# Shaping a nanobody against HypB

An aspartate flanked by alanines, a proline and other nonpolar residues marks this site on HypB, a bacterial hydrogenase maturation factor. Every structure and outcome here is a computed prediction, and none comes from an experiment.

The target sequence is: MEKVNDRLVQLEIDVLNANDKKAQQNREKFLNKHILALNLVSSPGSGKTTLLCKTIERISKDFKLAVIEGDQQTLNDAERIRATGCRAIQINTGEGCHLDAEMIDEACEKIKPEDRSILFIENVGNLVCPAAFDLGEDCKVVVLSVTEGEDKPIKYPDMFAASSVMLLNKIDLLPYLDFDVEKCKEYAKRVNPDIEIIEVSATKGTGMNEWIGWLKNRFSRLA

The starting nanobody is: EVQLVESGGGVVQPGRSLRLSCAASGFEISKYSMHWVRQAPGKGLEWIGNINQLGVTEYNPSLKSLVTISRDDSTNTLYLQMNSLRAEDTAIYYCARHVVDPRRRSSFYWGKGTLVTVSS

Here is the predicted structure of the unmutated complex.
């Protein structure tokens, strides 16, 4: 009885470690091909998909692009991405709140990102669950809208601790809102002193040149 | 040495409640985001929820009405309260410590797991 339970526990431990192994394999493949893989994370309503579409429009003449969309529902976000002319594949997560490394590997076998390209992974809109799962990405990009609470970096510290850059989106709405930008930045820096913060309005274009500059710099310095 | 040891599993009847414990050693649980994750037979990992360094909890929306996560800093113990248990709640339940390394890569340090069987 005890020996049977030990073997069952050992088999489940092996399953738990499988994601980290797959993520490392994904990471090696991306680096070998000079693919900048970015994991876009946010809560719902952050404007992440719109921001991604506007980003693609600005850089598609300079870079080869591919998009993996994680979605709990229909194909709406993937269709919006494809309308920009960019290749996109959707992963339906069902009731799941996150992507995992195996899903990314399978999606990459289908979409086949090109050498020297940028791969955007648009994660499920959840500020907690996706922070915990390594996909093999170069870094996480957290999108936070000024329509959310300025204290979200300290309420959801794991995501901001795991992210390289925060895009503070929808800044064109600030005149109509009681959102303290400087306090939000202070909270983010408290959680992650190295986080870069870029204020943007995807629809108005404000701050997009700085974001694109960050992308180009990250791509050129990739391994 | 960091260790996470789950306990409180066993056979329980449908409709009952069960409280799982996770005893931590080698670190202070109040300084990390602590998670519960489960794996049903033949299924992938299913995230249940977490409690972060500030004591803020978040839950998988599909389980939110059925579970409560808490911790006791004085005993360095994480808890999962599960109510109205169903056959589909049969799983190995793991506690896990979320870790972000200096390269900003997330991982879990996993516990050993405890089996919960919901059966009449």
């Amino acid at each position: 009885m005890e020996k049977v339970n030990d073997r069952l526990v050992q088999l489940e431990i092996d399953v738990l470690n499988a994601n980290d192994k797959k993520a490392q394999q994904n990471r090696e493949k991306f680096l070998n091909k000079h693919i900048l893989a970015l994991n876009l994370v946010s809560s719902p309503g952050s404007g992440k998909t719109t921001l991604l579409c506007k980003t693609i429009e600005r850089i598609s003449k300079d870079f080869k692009l591919a998009v993996i969309e994680g979605d709990q529902q229909t194909l709406n976000d993937a269709e919006r991405i494809r309308a920009t002319g960019c290749r996109a594949i959707q992963i339906n997560t069902g009731e799941g709140c996150h992507l995992d490394a195996e899903m990314i590997d399978e999606a990459c076998e289908k979409i086949k990102p090109e050498d020297r390209s940028i791969l955007f992974i648009e994660n499920v809109g959840n500020l907690v669950c996706p922070a915990a799962f390594d996909l093999g990405e170069d870094c996480k990009v957290v999108v936070l809208s000024v329509t959310e609470g300025e204290d979200k970096p300290i309420k959801y510290p794991d995501m901001f601790a795991a992210s390289s850059v925060m895009l503070l989106n929808k800044i064109d709405l600030l005149p109509y809102l009681d959102f303290d930008v400087e306090k939000c930045k202070e909270y983010a820096k408290r959680v992650n002193p190295d986080i870069e913060i870029i204020e943007v309005s995807a629809t108005k274009g404000t701050g997009m040149n700085e974001w694109i500059g960050w992308l180009k710099n990250r791509f050129s310095r990739l391994a | 040495e960091v260790q996470l040891v789950e306990s409180g599993g066993g056979v329980v009847q449908p409709g009952r409640s069960l409280r799982l414990s996770c005893a931590a050693s080698g670190f202070e649980i109040s300084k990390y985001s602590m998670h519960w994750v489960r794996q049903a037979p033949g299924k992938g990992l299913e995230w249940i929820g977490n409690i972060n360094q500030l004591g803020v909890t978040e839950y998988n929306p599909s389980l939110k009405s059925l579970v409560t996560i808490s911790r006791d800093d004085s005993t360095n113990t994480l808890y999962l309260q599960m109510n109205s248990l169903r056959a589909e709640d049969t799983a190995i339940y793991y506690c896990a410590r979320h870790v972000v390394d200096p390269r900003r890569r997330s991982s879990f340090y996993w516990g050993k797991g405890t089996l919960v069987t919901v059966s009449s």

Numbering runs sequentially along each chain, not by an antibody scheme. The aspartate is target Asp158, and the nanobody's CDR loops gather around it, while framework residues cover target Leu16 and Val128. The starting design is our first lead.

## Asn52 to Glu, His98 to Asp

What happens if we change binder Asn52 to Glu and His98 to Asp? The mutant scores below the current lead. Asn52 in CDR2 hydrogen-bonds to the backbone of target Lys155, while His98 in CDR3 bonds to that of Ala131 and rests against Ala132 and Asp158. The mutant cannot be placed reliably, but Asp158 may repel the new acids.

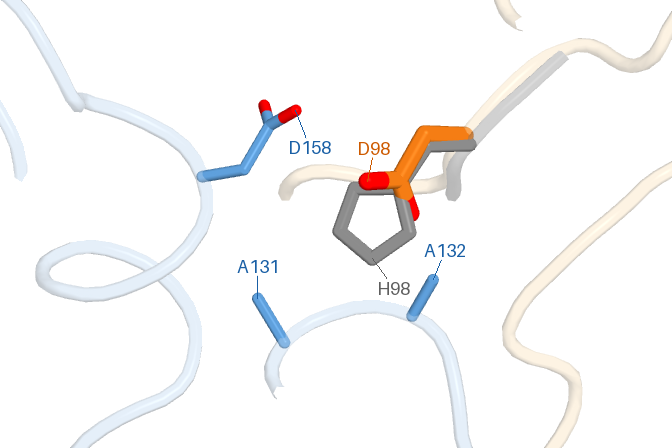
His98 to Asp on the earlier pose, with the old side chain gray, the new one orange and target Ala131, Ala132 and Asp158 blue. Here and below, any dashes link polar atoms that lie close in one sampled model; a bond that most other predictions lack is treated as absent in the text.

## Asn52 to Leu, Arg104 to Glu

How about Asn52 to Leu with Arg104 to Glu? The pair is predicted to be damaging. Leucine cannot supply asparagine's side-chain hydrogen bond, and glutamate reverses the charge that pairs binder Arg104 with target Asp194. Either could be responsible, and the mutant's pose is uncertain.

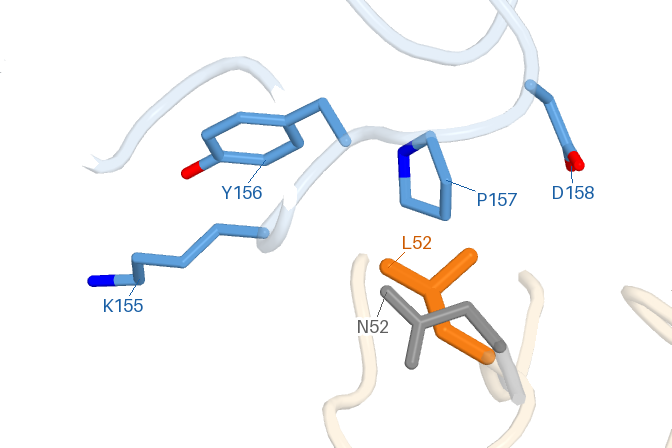
Asn52 to Leu on the earlier pose, beside target Lys155, Tyr156, Pro157 and Asp158.

## His98 to Asn

What does His98 to Asn do alone? It scores below the current lead. No dependable pose emerges, but since asparagine is neutral and still polar, the likely loss is the ring lying against target Ala132 and Asp158.

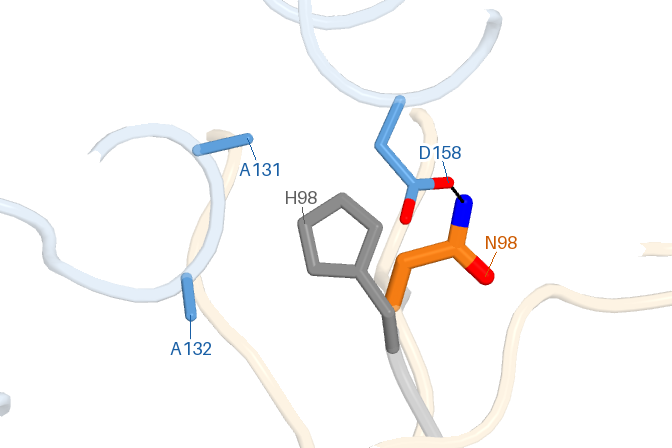
His98 to Asn, with target Ala131, Ala132 and Asp158.

## Glu58 to Gly, Val100 to Glu

Where do Glu58 to Gly and Val100 to Glu take us? Together they are predicted to be damaging. Binder Glu58 touches target Val128 and hydrogen-bonds to Tyr156, while binder Val100 sits on target Ala161 and Ala162. The new arrangement is unresolved, though deleting one side chain and setting a charge against alanines could both be costly.

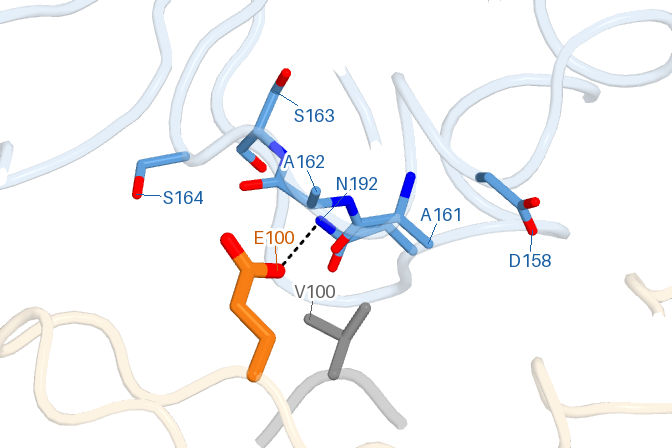
Val100 to Glu, near target Asp158, Ala161 and Ala162.

## Val56 to Phe, Arg105 to His

What follows from Val56 to Phe and Arg105 to His? This mutant scores above the current lead and replaces it. Valine only grazes target Lys155, whereas phenylalanine lies against it. Histidine keeps arginine's contact with target Arg27, exchanging a close pair of positive charges for a hydrogen bond. Either change may contribute.

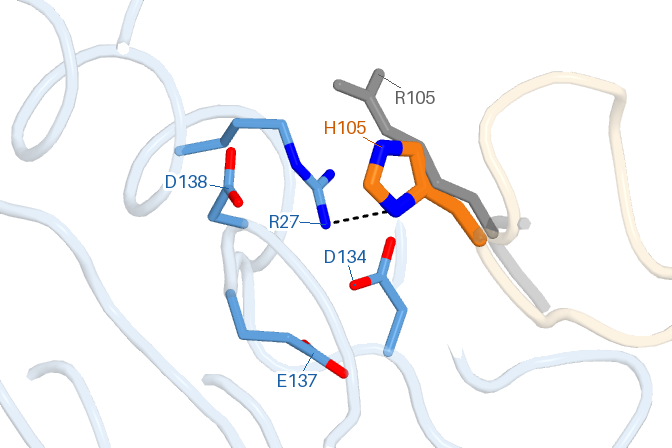
Arg105 to His, with target Arg27, Asp134, Glu137 and Asp138.

## Glu58 to Tyr, Ser106 to Val

How do Glu58 to Tyr and Ser106 to Val fare? They score far below the current lead. Valine lacks the hydroxyl with which binder Ser106 can bond to the backbone of target Ala131, and tyrosine may crowd target Val128, which Glu58 touches. Without a trustworthy pose, both explanations are tentative.

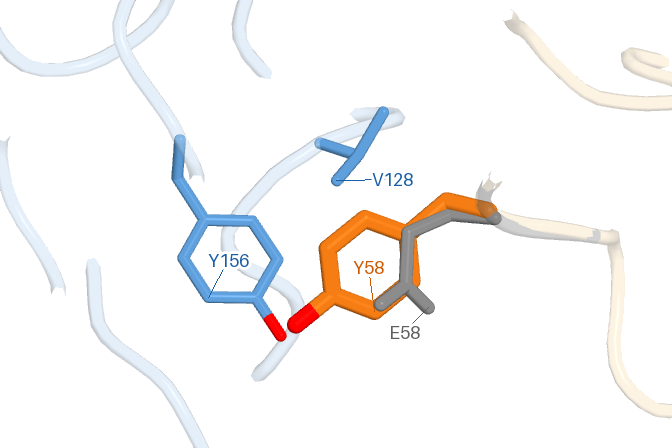
Glu58 to Tyr on the earlier pose, beside target Val128 and Tyr156.

## Leu54 to Phe

And Leu54 to Phe, in CDR2? It is predicted to be strongly advantageous and is carried forward. Leucine contacts target Ile154, while phenylalanine also reaches Pro157, Arg190 and Val191. Nearby, binder Asn52 gains a hydrogen bond to the backbone of target Ile154, and binder Gln53 and Phe56 settle against target Pro157 and Ile154 respectively, although binder Trp47 leaves target Cys97. This single change earns the credit, probably because the broad ring fills a largely nonpolar patch and seats the loop.

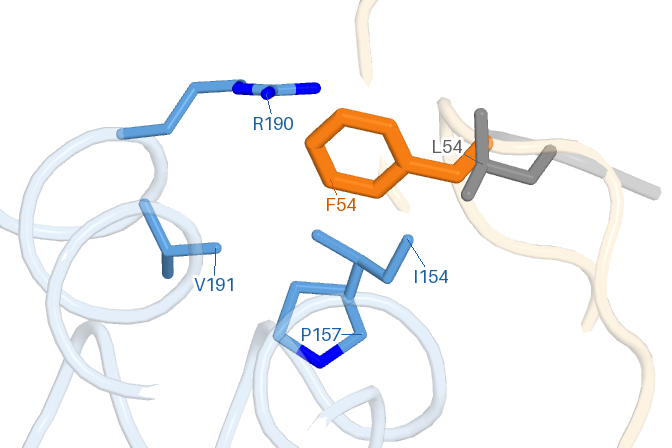
Leu54 to Phe, among target Ile154, Pro157, Arg190 and Val191.

## Glu58 to Asn, His98 to Phe

What should we expect of Glu58 to Asn with His98 to Phe? The mutant scores above the current lead, and both changes stay. Binder Asn58 still touches target Val128 and Tyr156 but loses the hydrogen bond to the latter. Binder His98, by now bonded to target Asp158, gives way to a ring covering Ala131, Ala132 and Asp158. Better packing, or one less acid, may outweigh the lost bonds.

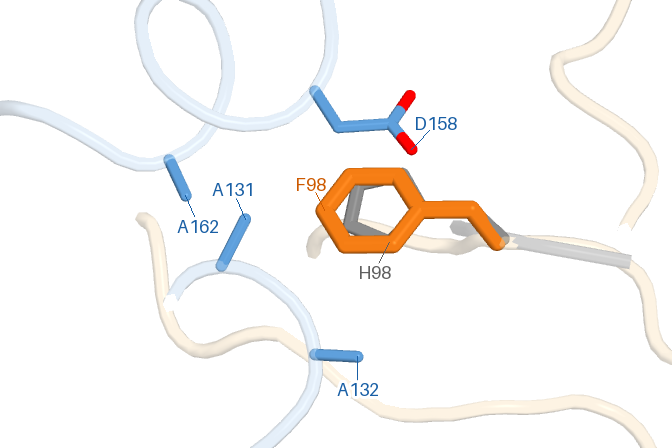
His98 to Phe, with target Ala131, Ala132, Asp158 and Ala162.

## Phe98 to Ser

What if we now change Phe98 to Ser? That is predicted to be severely damaging. Serine hydrogen-bonds to target Asp158 but gives up the ring's packing, and binder Arg104 loses its bonds to target Ala161, Asn192 and Asp194. A ring here seems to support the rest of CDR3.

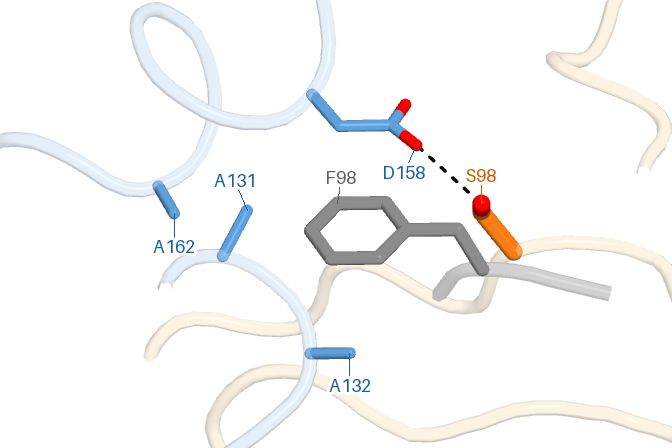
Phe98 to Ser, beside target Ala131, Ala132 and Asp158.

## Gln53 to Trp, Asn58 to Leu, Phe98 to Lys, Ser106 to Trp

What comes of combining Gln53 to Trp, Asn58 to Leu, Phe98 to Lys and Ser106 to Trp? The result scores far below the current lead. The old residues contact target Pro157, Tyr156, Asp158 and Ala131 respectively, and their replacements cannot be located with confidence. Losing the ring at 98 and adding bulky tryptophans are plausible causes that we cannot separate.

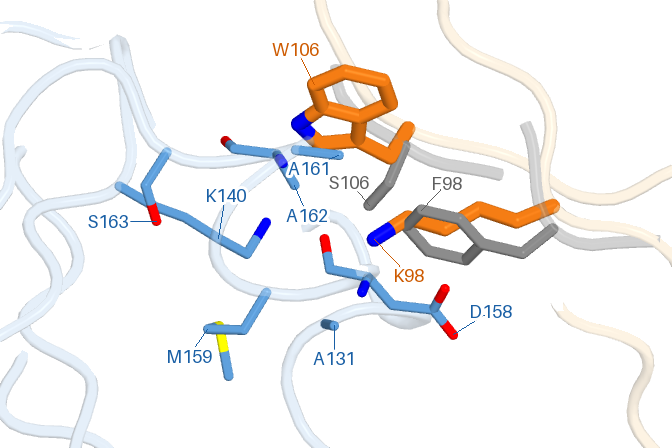
Ser106 to Trp and Phe98 to Lys on the earlier pose, near target Ala131, Asp158 and Ala162.

## Asn50 to Leu, His105 to Tyr

How does the design respond to Asn50 to Leu and His105 to Tyr? The changes are predicted to be damaging. Binder position 50 still just brushes target Val128 and Asp158, and position 105 still meets target Arg27. Binder Phe98 loses touch with target Ala132, but otherwise the contacts explain little.

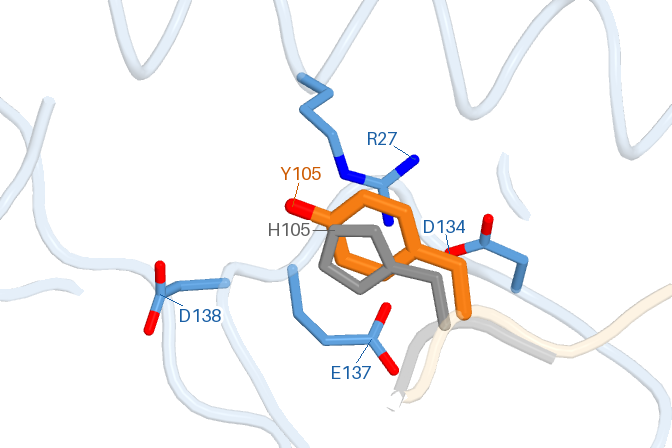
His105 to Tyr, with target Arg27, Asp134, Glu137 and Asp138.

## Phe56 to Leu, Asn58 to Ser

What about Phe56 to Leu and Asn58 to Ser? They are predicted to be tolerated, scoring about level with the current lead, which stays. The smaller side chains keep target Lys155 and Tyr156 while releasing Ile154 and Val128, suggesting some freedom at these binder positions.

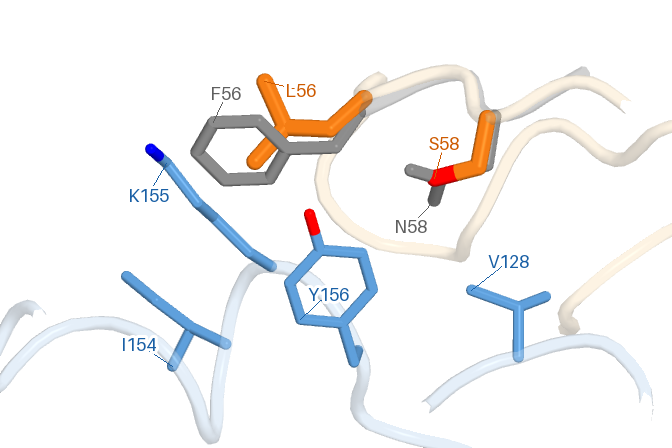
Asn58 to Ser and Phe56 to Leu, with target Val128, Ile154, Lys155 and Tyr156.

## Ser33 to Thr, His105 to Arg, Ser106 to Gly, Phe108 to Tyr

Where do Ser33 to Thr, His105 to Arg, Ser106 to Gly and Phe108 to Tyr leave us? The set is predicted to be advantageous, and this mutant becomes the current lead. Binder Thr33 keeps the hydrogen bond to target Asp158 and adds packing, while binder Tyr108 and Leu45 gain contact with target Phe133.

Against that, binder Gly106 gives up the bond to target Ala131, binder Arg105 again puts positive charge beside target Arg27, and some packing elsewhere disappears. The gains apparently prevail, but no one change can claim them.

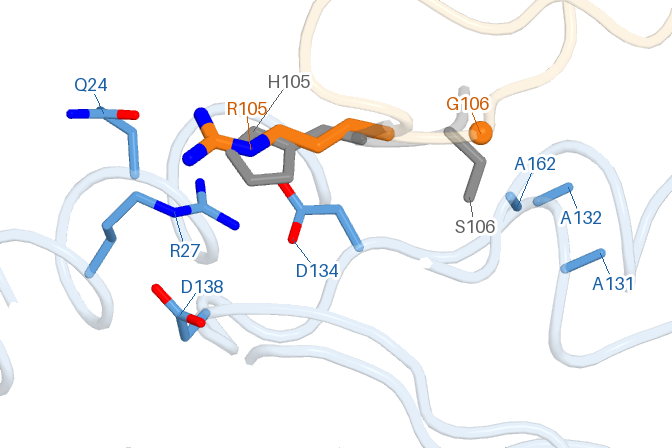
Ser106 to Gly and His105 to Arg, near target Arg27, Ala131, Ala132 and Asp134.

## Phe56 to Arg

What does Phe56 to Arg bring? It scores far below the current lead. Phenylalanine lies against target Ile154 and Lys155, whereas arginine, in a different binding pose, forms salt bridges with target Glu102, Asp105 and Glu106, close to the like charge of Lys22. Those bridges seem a poor substitute for the original interface.

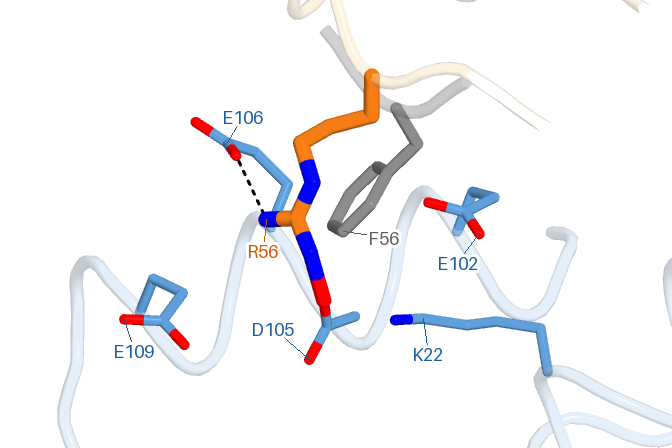
Phe56 to Arg, with the old binder laid onto the new pose, near target Lys22, Glu102, Asp105 and Glu106.

## The resulting design

The best design overall scores far above the start and carries Ser33 to Thr, Leu54 to Phe, Val56 to Phe, Glu58 to Asn, His98 to Phe, Ser106 to Gly and Phe108 to Tyr.

Its sequence is: EVQLVESGGGVVQPGRSLRLSCAASGFEISKYTMHWVRQAPGKGLEWIGNINQFGFTNYNPSLKSLVTISRDDSTNTLYLQMNSLRAEDTAIYYCARFVVDPRRRGSYYWGKGTLVTVSS

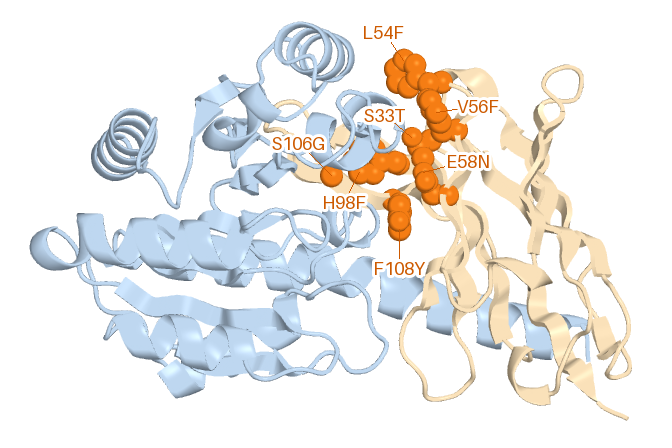
The whole complex, with the target pale blue, the binder pale orange and side chains that differ from the start as orange spheres.

## What does HypB want from a binder?

The predictions most clearly favor aromatic rings at binder positions 54, against target Ile154, Pro157 and Val191, and 98, against target Ala131, Ala132 and Asp158. Less directly, they favor a hydrophobic residue at 56 and a small polar one at 58.

The best model also has binder Thr33 and His35 bonding to target Asp158, binder Asn52 bonding to the target backbone, and binder Arg104 paired with target Asp194. Binder Tyr108 covers target Phe133, and hydrophobic framework residues cover target Leu16. None of these is tested alone.

The predictions argue against small polar residues at binder position 98 and arginine at 56. On the weaker evidence of combined changes, they also disfavor acids at 52, 98, 100 or 104, and bulk at 106.